The target was 7-carboxy-7-deazaguanine synthase.

Target sequence: MENKKFWSFSDSLLNDLCGLCGVVNVCYLALSKSQCTLQLAGCNFSCKGCFSSARAGAGRDVSVEDIVECMPLGRRVLIAGGEPTLQVRELLELLSLLRGRCVILSTNGYFLSDRVVEGLFGSEVHLDLKAYTESIHREYTGRSNLPVLEAVERLHRYSVDFEVETVLIPGVVDSSEIERVAEFLSSISRDISLRIIRYVPVNGFSRRPTVEELEIAVALAERHLSYVTTSVEVRNHPVGGRVKIFF

Starting nanobody, numbered sequentially along the chain: QVQLQESGGGLVQAGGSLRLSCTTSGFTSDNSILSWFRQAPGEEREFVGAISGNGEVTYYADSVKGRFTISRDNAKNTFYLQMNSLKTEDTAVYYCAATRKKRTSGFRPEAFAYWGQGTQVTVSS

Predicted structure:
Amino acid sequence: MENKKFWSFSDSLLNDLCGLCGVVNVCYLALSKSQCTLQLAGCNFSCKGCFSSARAGAGRDVSVEDIVECMPLGRRVLIAGGEPTLQVRELLELLSLLRGRCVILSTNGYFLSDRVVEGLFGSEVHLDLKAYTESIHREYTGRSNLPVLEAVERLHRYSVDFEVETVLIPGVVDSSEIERVAEFLSSISRDISLRIIRYVPVNGFSRRPTVEELEIAVALAERHLSYVTTSVEVRNHPVGGRVKIFF
Amino acid sequence: QVQLQESGGGLVQAGGSLRLSCTTSGFTSDNSILSWFRQAPGEEREFVGAISGNGEVTYYADSVKGRFTISRDNAKNTFYLQMNSLKTEDTAVYYCAATRKKRTSGFRPEAFAYWGQGTQVTVSS
Repeated sequence: MENKKFWSFSDSLLNDLCGLCGVVNVCYLALSKSQCTLQLAGCNFSCKGCFSSARAGAGRDVSVEDIVECMPLGRRVLIAGGEPTLQVRELLELLSLLRGRCVILSTNGYFLSDRVVEGLFGSEVHLDLKAYTESIHREYTGRSNLPVLEAVERLHRYSVDFEVETVLIPGVVDSSEIERVAEFLSSISRDISLRIIRYVPVNGFSRRPTVEELEIAVALAERHLSYVTTSVEVRNHPVGGRVKIFF
Repeated sequence: QVQLQESGGGLVQAGGSLRLSCTTSGFTSDNSILSWFRQAPGEEREFVGAISGNGEVTYYADSVKGRFTISRDNAKNTFYLQMNSLKTEDTAVYYCAATRKKRTSGFRPEAFAYWGQGTQVTVSS
């Protein structure tokens, strides 16, 4: 008899459910001089031009505490992957253990309930709004954008520090569509930040927009928003000196 | 045009309570994060806590969590710091601060564009 009293596991059935709370499925943790990047496994979108390779692979279950112990202090923490909010309970536990650090969540916004958004106060959010027009969003990702549009409103209402990111993709999410995104954001607040990402072709899908096409998209967005930026680097571009930990 | 004014500071015995107020004006949005900082002599400004624009979410430094409470009354353009179970280590000049734009990177002072003049809190043993 494990006289479960000494080992403190007397409620094994309930502990099985609780034990699952403490692990998260992780592709890897990447460490650079300035940043820890935690790539979580799984995604609810099937994007045709996906930048993240983490979506394709199965991760490993790792305790949340063990992950945090591998993160050197003084570095900002990016939580990304496929879609981190697929593991919402474990994500909230991570955010709790990372209190006081500079934390950034990259998310497609589909599962940003009020509870999740409250847990993001004190963190930064990079919200991927793939398209404003629902048919374009469904064609590109396989999902409706309505939950993502609602997530923007929630992030704003709870004063979460966030930036909306949208990839300019010729023939798919063109400069007119970028303007529709900007118009939607401005209907909530002109002070919402939009970052327009210049697409880098993946799997032969579409082409890279020209610098002129990017400049047009910026000009159109600036009709509606006070803060528009562009990406100077590809989001998934490797940074030299990076060490990956595969648990 | 944005102005912040603290009041309510003073001398209090250890274990006591004190409530600070910060009156705000000139904001164009109720969405600004409001925060309390404090600074003891010879030290850097230290984050105490923050409250969301709608008043529904708060975040506290570990040193004050459970003892201090921030609340906000947007109708009066005022937010408050209720300080309970005060310790001599809480002696500082307390500042209210607001972001020009929302900032969450550890709530460092550099993220806040607007500051009040400060109010002294002294906790005697």

All structures and binding outcomes described here were computed rather than measured.

## Mutant 1: S52A

Versus the starting design, S52A was predicted to bind far worse. S52, in the binder's CDR2 loop, had rested against target F121, and the alanine mutant had no reliable binding pose. Alanine lacks only serine's hydroxyl group, and that contact did not explain so large a loss.

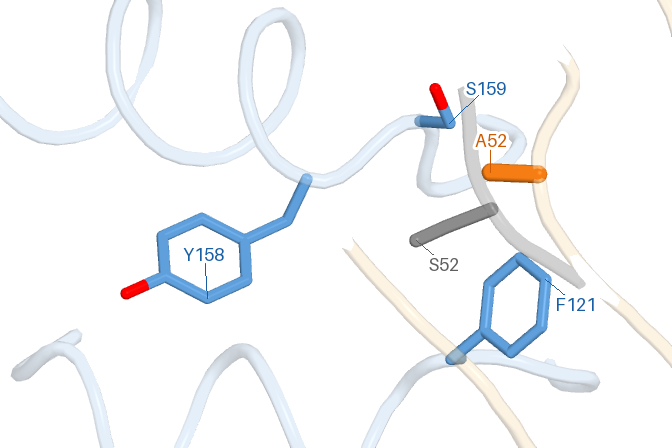
S52A beside target F121, Y158 and S159, with the old side chain gray, the new one orange and target residues blue. Only one of the repeated predictions is pictured each time, with dashes for its possible hydrogen bonds; the text counts only contacts that most of the models share.

## Mutant 2: R103K/S105R

The modelled complex with R103K/S105R held together less tightly than the starting one. In CDR3, R103 had formed a salt bridge with target E124, while S105 lay against target C102. Lysine kept the positive charge and arginine added bulk at 105, but with no dependable pose, neither could be singled out.

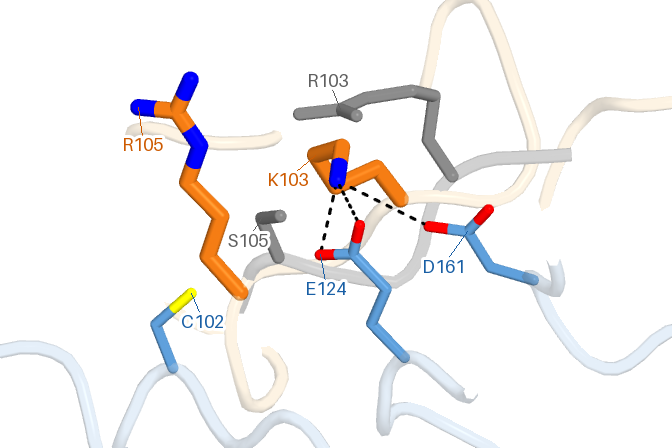
R103K/S105R with target C102, E124 and D161.

## Mutant 3: I33L/S52H

The predicted consequence of I33L/S52H was greatly weakened binding. I33 in CDR1 and S52 in CDR2 had both touched target F121, and the mutant could not be placed with confidence. Differently branched leucine or larger histidine may have fitted poorly around that ring.

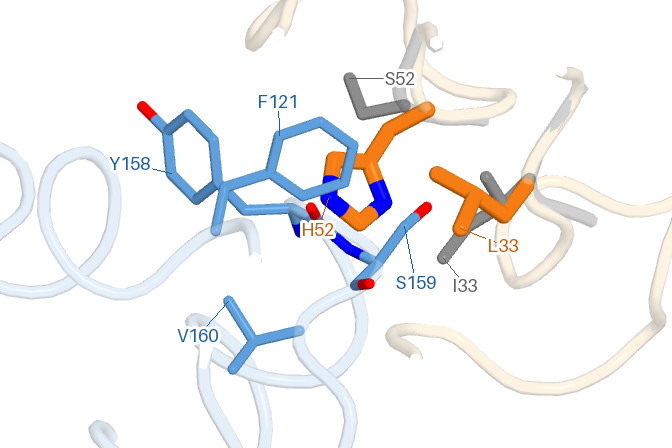
I33L/S52H laid onto the earlier pose, near target F121, Y158, S159 and V160.

## Mutant 4: R103G/S105A

Carrying R103G/S105A, the binder was expected to attach about as firmly as before. Glycine gave up the salt bridge to target E124, while alanine maintained the contact with target C102. Elsewhere, binder I33 met target S159 and binder R100 hydrogen-bonded to the backbone of target G122, perhaps compensating. The starting design remained the best so far.

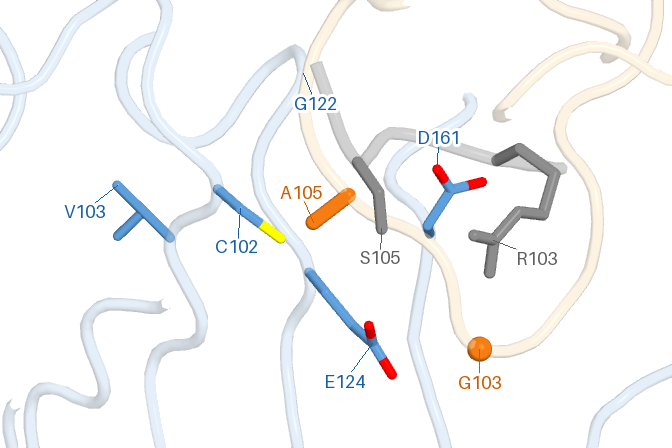
R103G/S105A with target C102, G122, E124 and D161.

## Mutant 5: I33V/E56V

I33V/E56V seemed to enhance predicted affinity, and both mutations were kept. The smaller V33 still sat against target F121. In CDR2, E56 had only grazed target Y158, and V56 brushed both Y158 and E118. Removing a negative charge near that target glutamate may have helped, as may a better fit at 33, but neither mutation was tested alone.

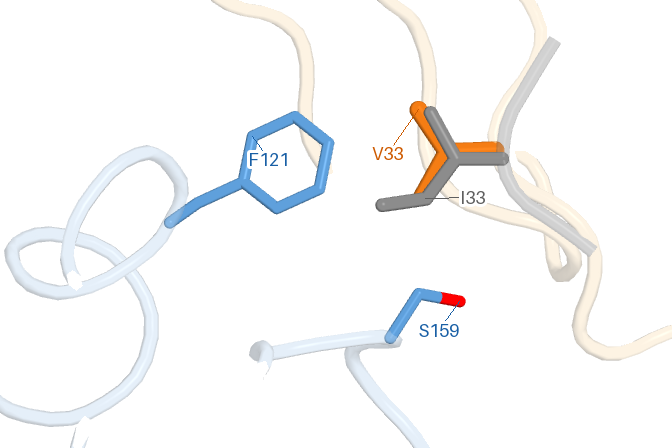
I33V beside target F121 and S159.

## Mutant 6: G53I/R103E

Versus the best design so far, G53I/R103E was computed to bind far worse. In CDR2, the backbone of G53 had hydrogen-bonded to target S159, whereas isoleucine made no lasting contact. Binder R103 had by now been touching target D161 and bonding to the target backbone at S159 and V160. Glutamate lost those bonds and put a negative charge beside the aspartate. The pose shifted, and binder N31 lost its packing against target H156.

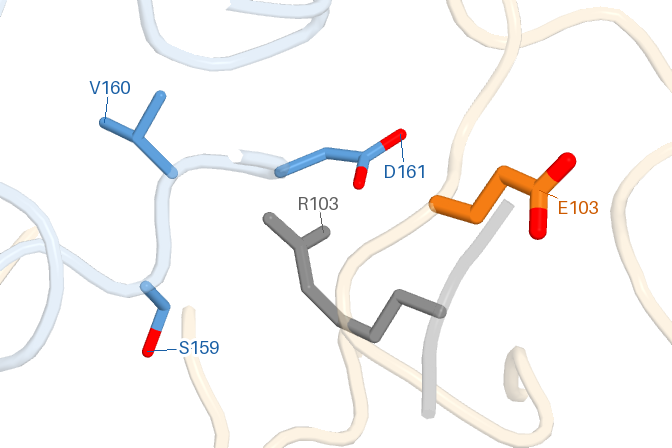
R103E with target S159, V160 and D161.

## Mutant 7: K102T/R103E

The modelled complex with K102T/R103E was about as tight as that of the best design so far, and the pair was not kept. E103 again sat near the like charge of target D161. However, where binder K102 had lacked a steady partner, threonine touched target S159 and D161 and hydrogen-bonded to the backbone of target V160. Either threonine offset the repulsion, or G53I had probably caused much of the previous loss.

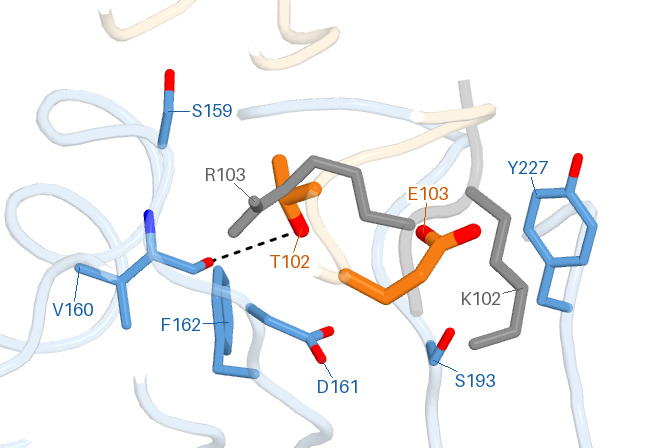
K102T/R103E with target S159, V160, D161 and their neighbours.

## Mutant 8: A50Q/F107L

The computed consequence of A50Q/F107L was much weaker binding. A50 in CDR2 and F107 in CDR3 had both pressed against target F121, with F107 also meeting target G122. No trustworthy pose emerged. A longer, polar glutamine may have crowded this hydrophobic cluster, or leucine may have replaced the aromatic ring poorly.

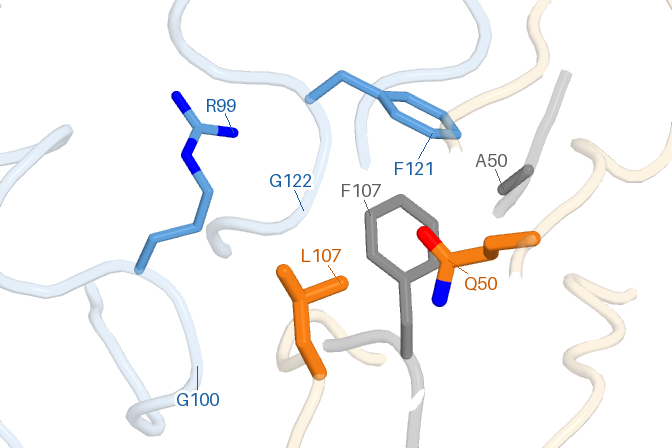
A50Q/F107L with target R99, G100, F121 and G122.

## Mutant 9: S52Y/V57Y

Carrying S52Y/V57Y, the binder was predicted to attach far less firmly. Both CDR2 residues had contacted target F121, and V57 also nestled against target E118 and Y158. The tyrosines plausibly needed more room than this patch offered, although there was no reliable pose to confirm it.

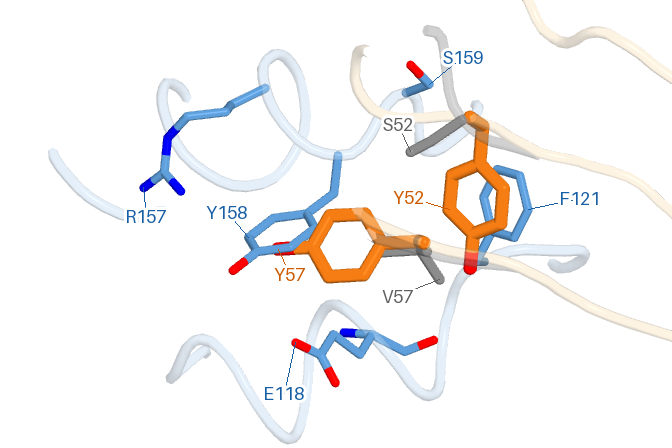
S52Y/V57Y laid onto the earlier pose, near target E118, F121 and Y158.

## Mutant 10: S52A/K101R/F112Y

S52A/K101R/F112Y appeared to enhance modelled affinity, and all three mutations were carried forward. A52 stayed against target F121, and CDR3 position 112 had no stable contact before or after. Binder K101 had only skimmed target D191 and Y227, whereas arginine, whose flat guanidinium group suits aromatic rings, settled against Y227. The pose shifted, and binder R103 regained its salt bridge to target E124.

S52A alone had fared very badly in the starting design, so its effect apparently depended on the surrounding sequence. The arginine contact was a plausible source of the gain, but no mutant isolated it.

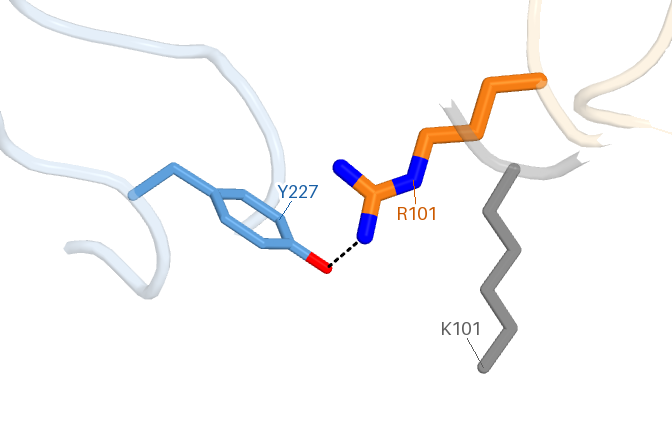
K101R beside target Y227, with the old binder laid onto the new pose.

## Mutant 11: V33F

Versus the best design so far, V33F was predicted to bind far worse. Binder V33 had fitted against target F121, and phenylalanine left no convincing pose. Since isoleucine and valine had both been accommodated, the ring was probably too bulky.

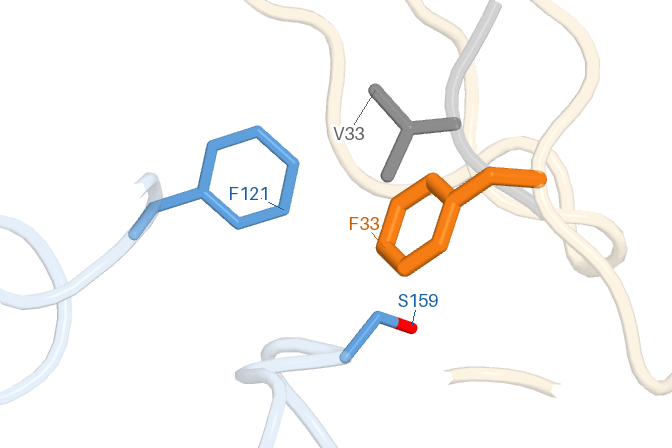
V33F beside target F121 and S159.

## Mutant 12: S105N

The computed complex with S105N was tighter than that of the best design so far, and the mutation was kept. Serine had made only glancing contact with target R101, C102 and G122, while the longer asparagine packed against C102. Binder R108 also gained a hydrogen bond to the backbone of target G100, although binder R103 stopped packing against target D161. A modestly larger polar side chain may have filled this space better.

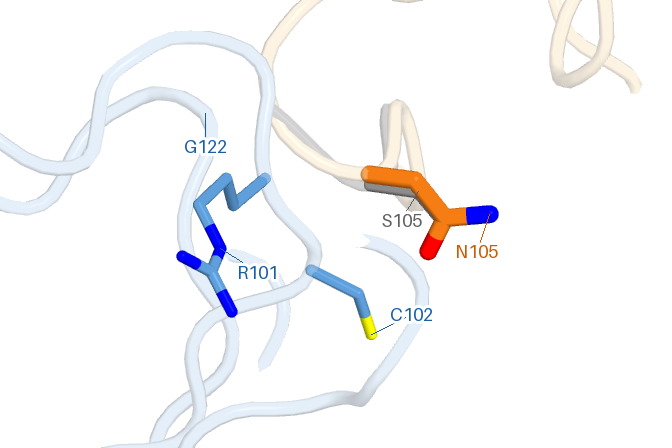
S105N with target R101, C102 and G122.

## Mutant 13: R101W/G106H

The predicted consequence of R101W/G106H was severely weakened binding. Binder R101 had leaned on target Y227, and binder G106 had made backbone-to-backbone hydrogen bonds with target G100 and G122. The mutant had no credible pose. Glycine lets backbones approach closely, which histidine may have prevented, though tryptophan could also have been responsible.

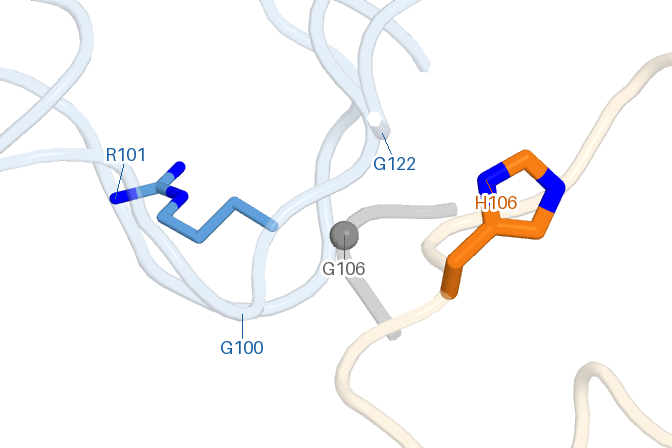
G106H laid onto the earlier pose, near target G100, R101 and G122.

## Mutant 14: N54A

Carrying N54A, the binder was expected to attach less firmly. This CDR2 asparagine had hydrogen-bonded to target S159 and the backbone of target R157. Alanine, lacking the amide, scarcely reached S159, which likely explained the loss. Binder G106 and R108 also lost contacts with target G100.

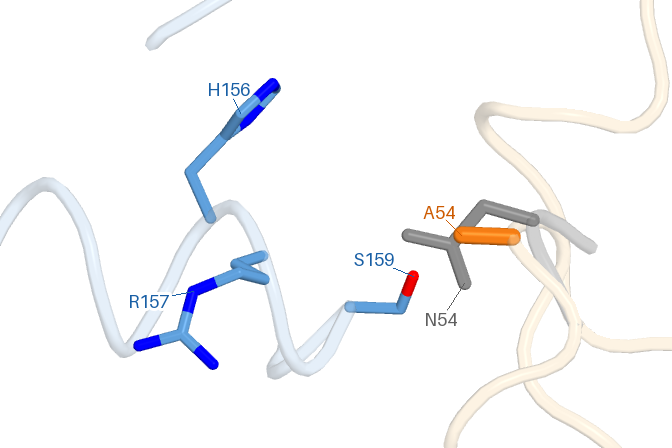
N54A with target H156, R157 and S159.

## Mutant 15: S29F/S32A

S29F/S32A seemed to enhance computed affinity, and both mutations were kept. Neither CDR1 position held a steady target contact before or after, so any effect was probably indirect. The pose shifted: binder R101 gained a hydrogen bond to target S193, and the backbone of binder Y60 bonded to target R99, while binder A52 lost its packing against target F121. These exchanges did not clearly explain the gain.

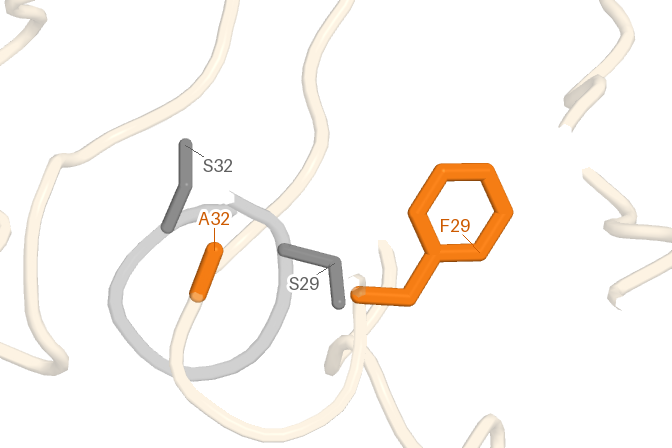
S29F/S32A, with no target residue close enough to be drawn.

## The resulting design

Mutant 15 was the best overall and was predicted to bind far better than the start. It carried S29F/S32A/I33V/S52A/E56V/K101R/S105N/F112Y.

Final sequence: QVQLQESGGGLVQAGGSLRLSCTTSGFTFDNAVLSWFRQAPGEEREFVGAIAGNGVVTYYADSVKGRFTISRDNAKNTFYLQMNSLKTEDTAVYYCAATRRKRTNGFRPEAYAYWGQGTQVTVSS

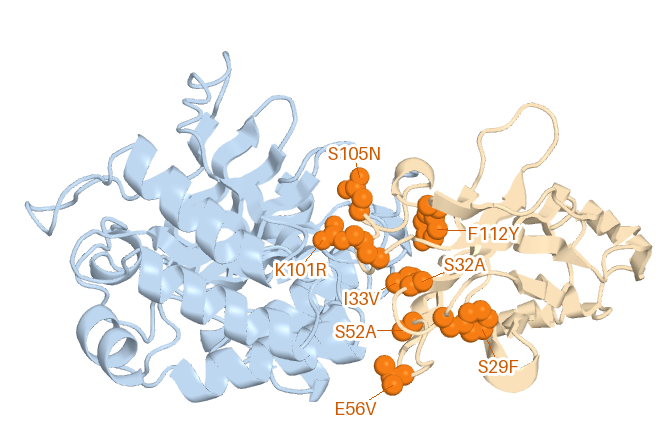
The whole final complex, with the target pale blue, the binder pale orange and side chains that differ from the start as orange spheres.

## What this target wants from a binder

The predictions favored a hydrophobic cluster around target F121, built from compact binder residues (V33, A50 and V57) and aromatic ones (Y59 and F107), with binder V56 and V57 against target Y158. Polar contacts surrounded it. The amide of binder N54 reached the backbone of target R157, and framework Y60 and D62 held target R99 through a backbone hydrogen bond and a salt bridge.

In CDR3, the favored design placed arginine at 101 against target Y227, D191 and S193, and arginine at 103 against the acidic target E124 and D161, although 103 was replaceable in some combinations. Asparagine was preferred over serine at 105, and glycine remained at 106.

The predictions argued against phenylalanine at binder position 33 and against removing the amide at 54. Less certainly, because those mutations came in pairs, they also disfavored added bulk at 50, 52, 53, 57 and 106.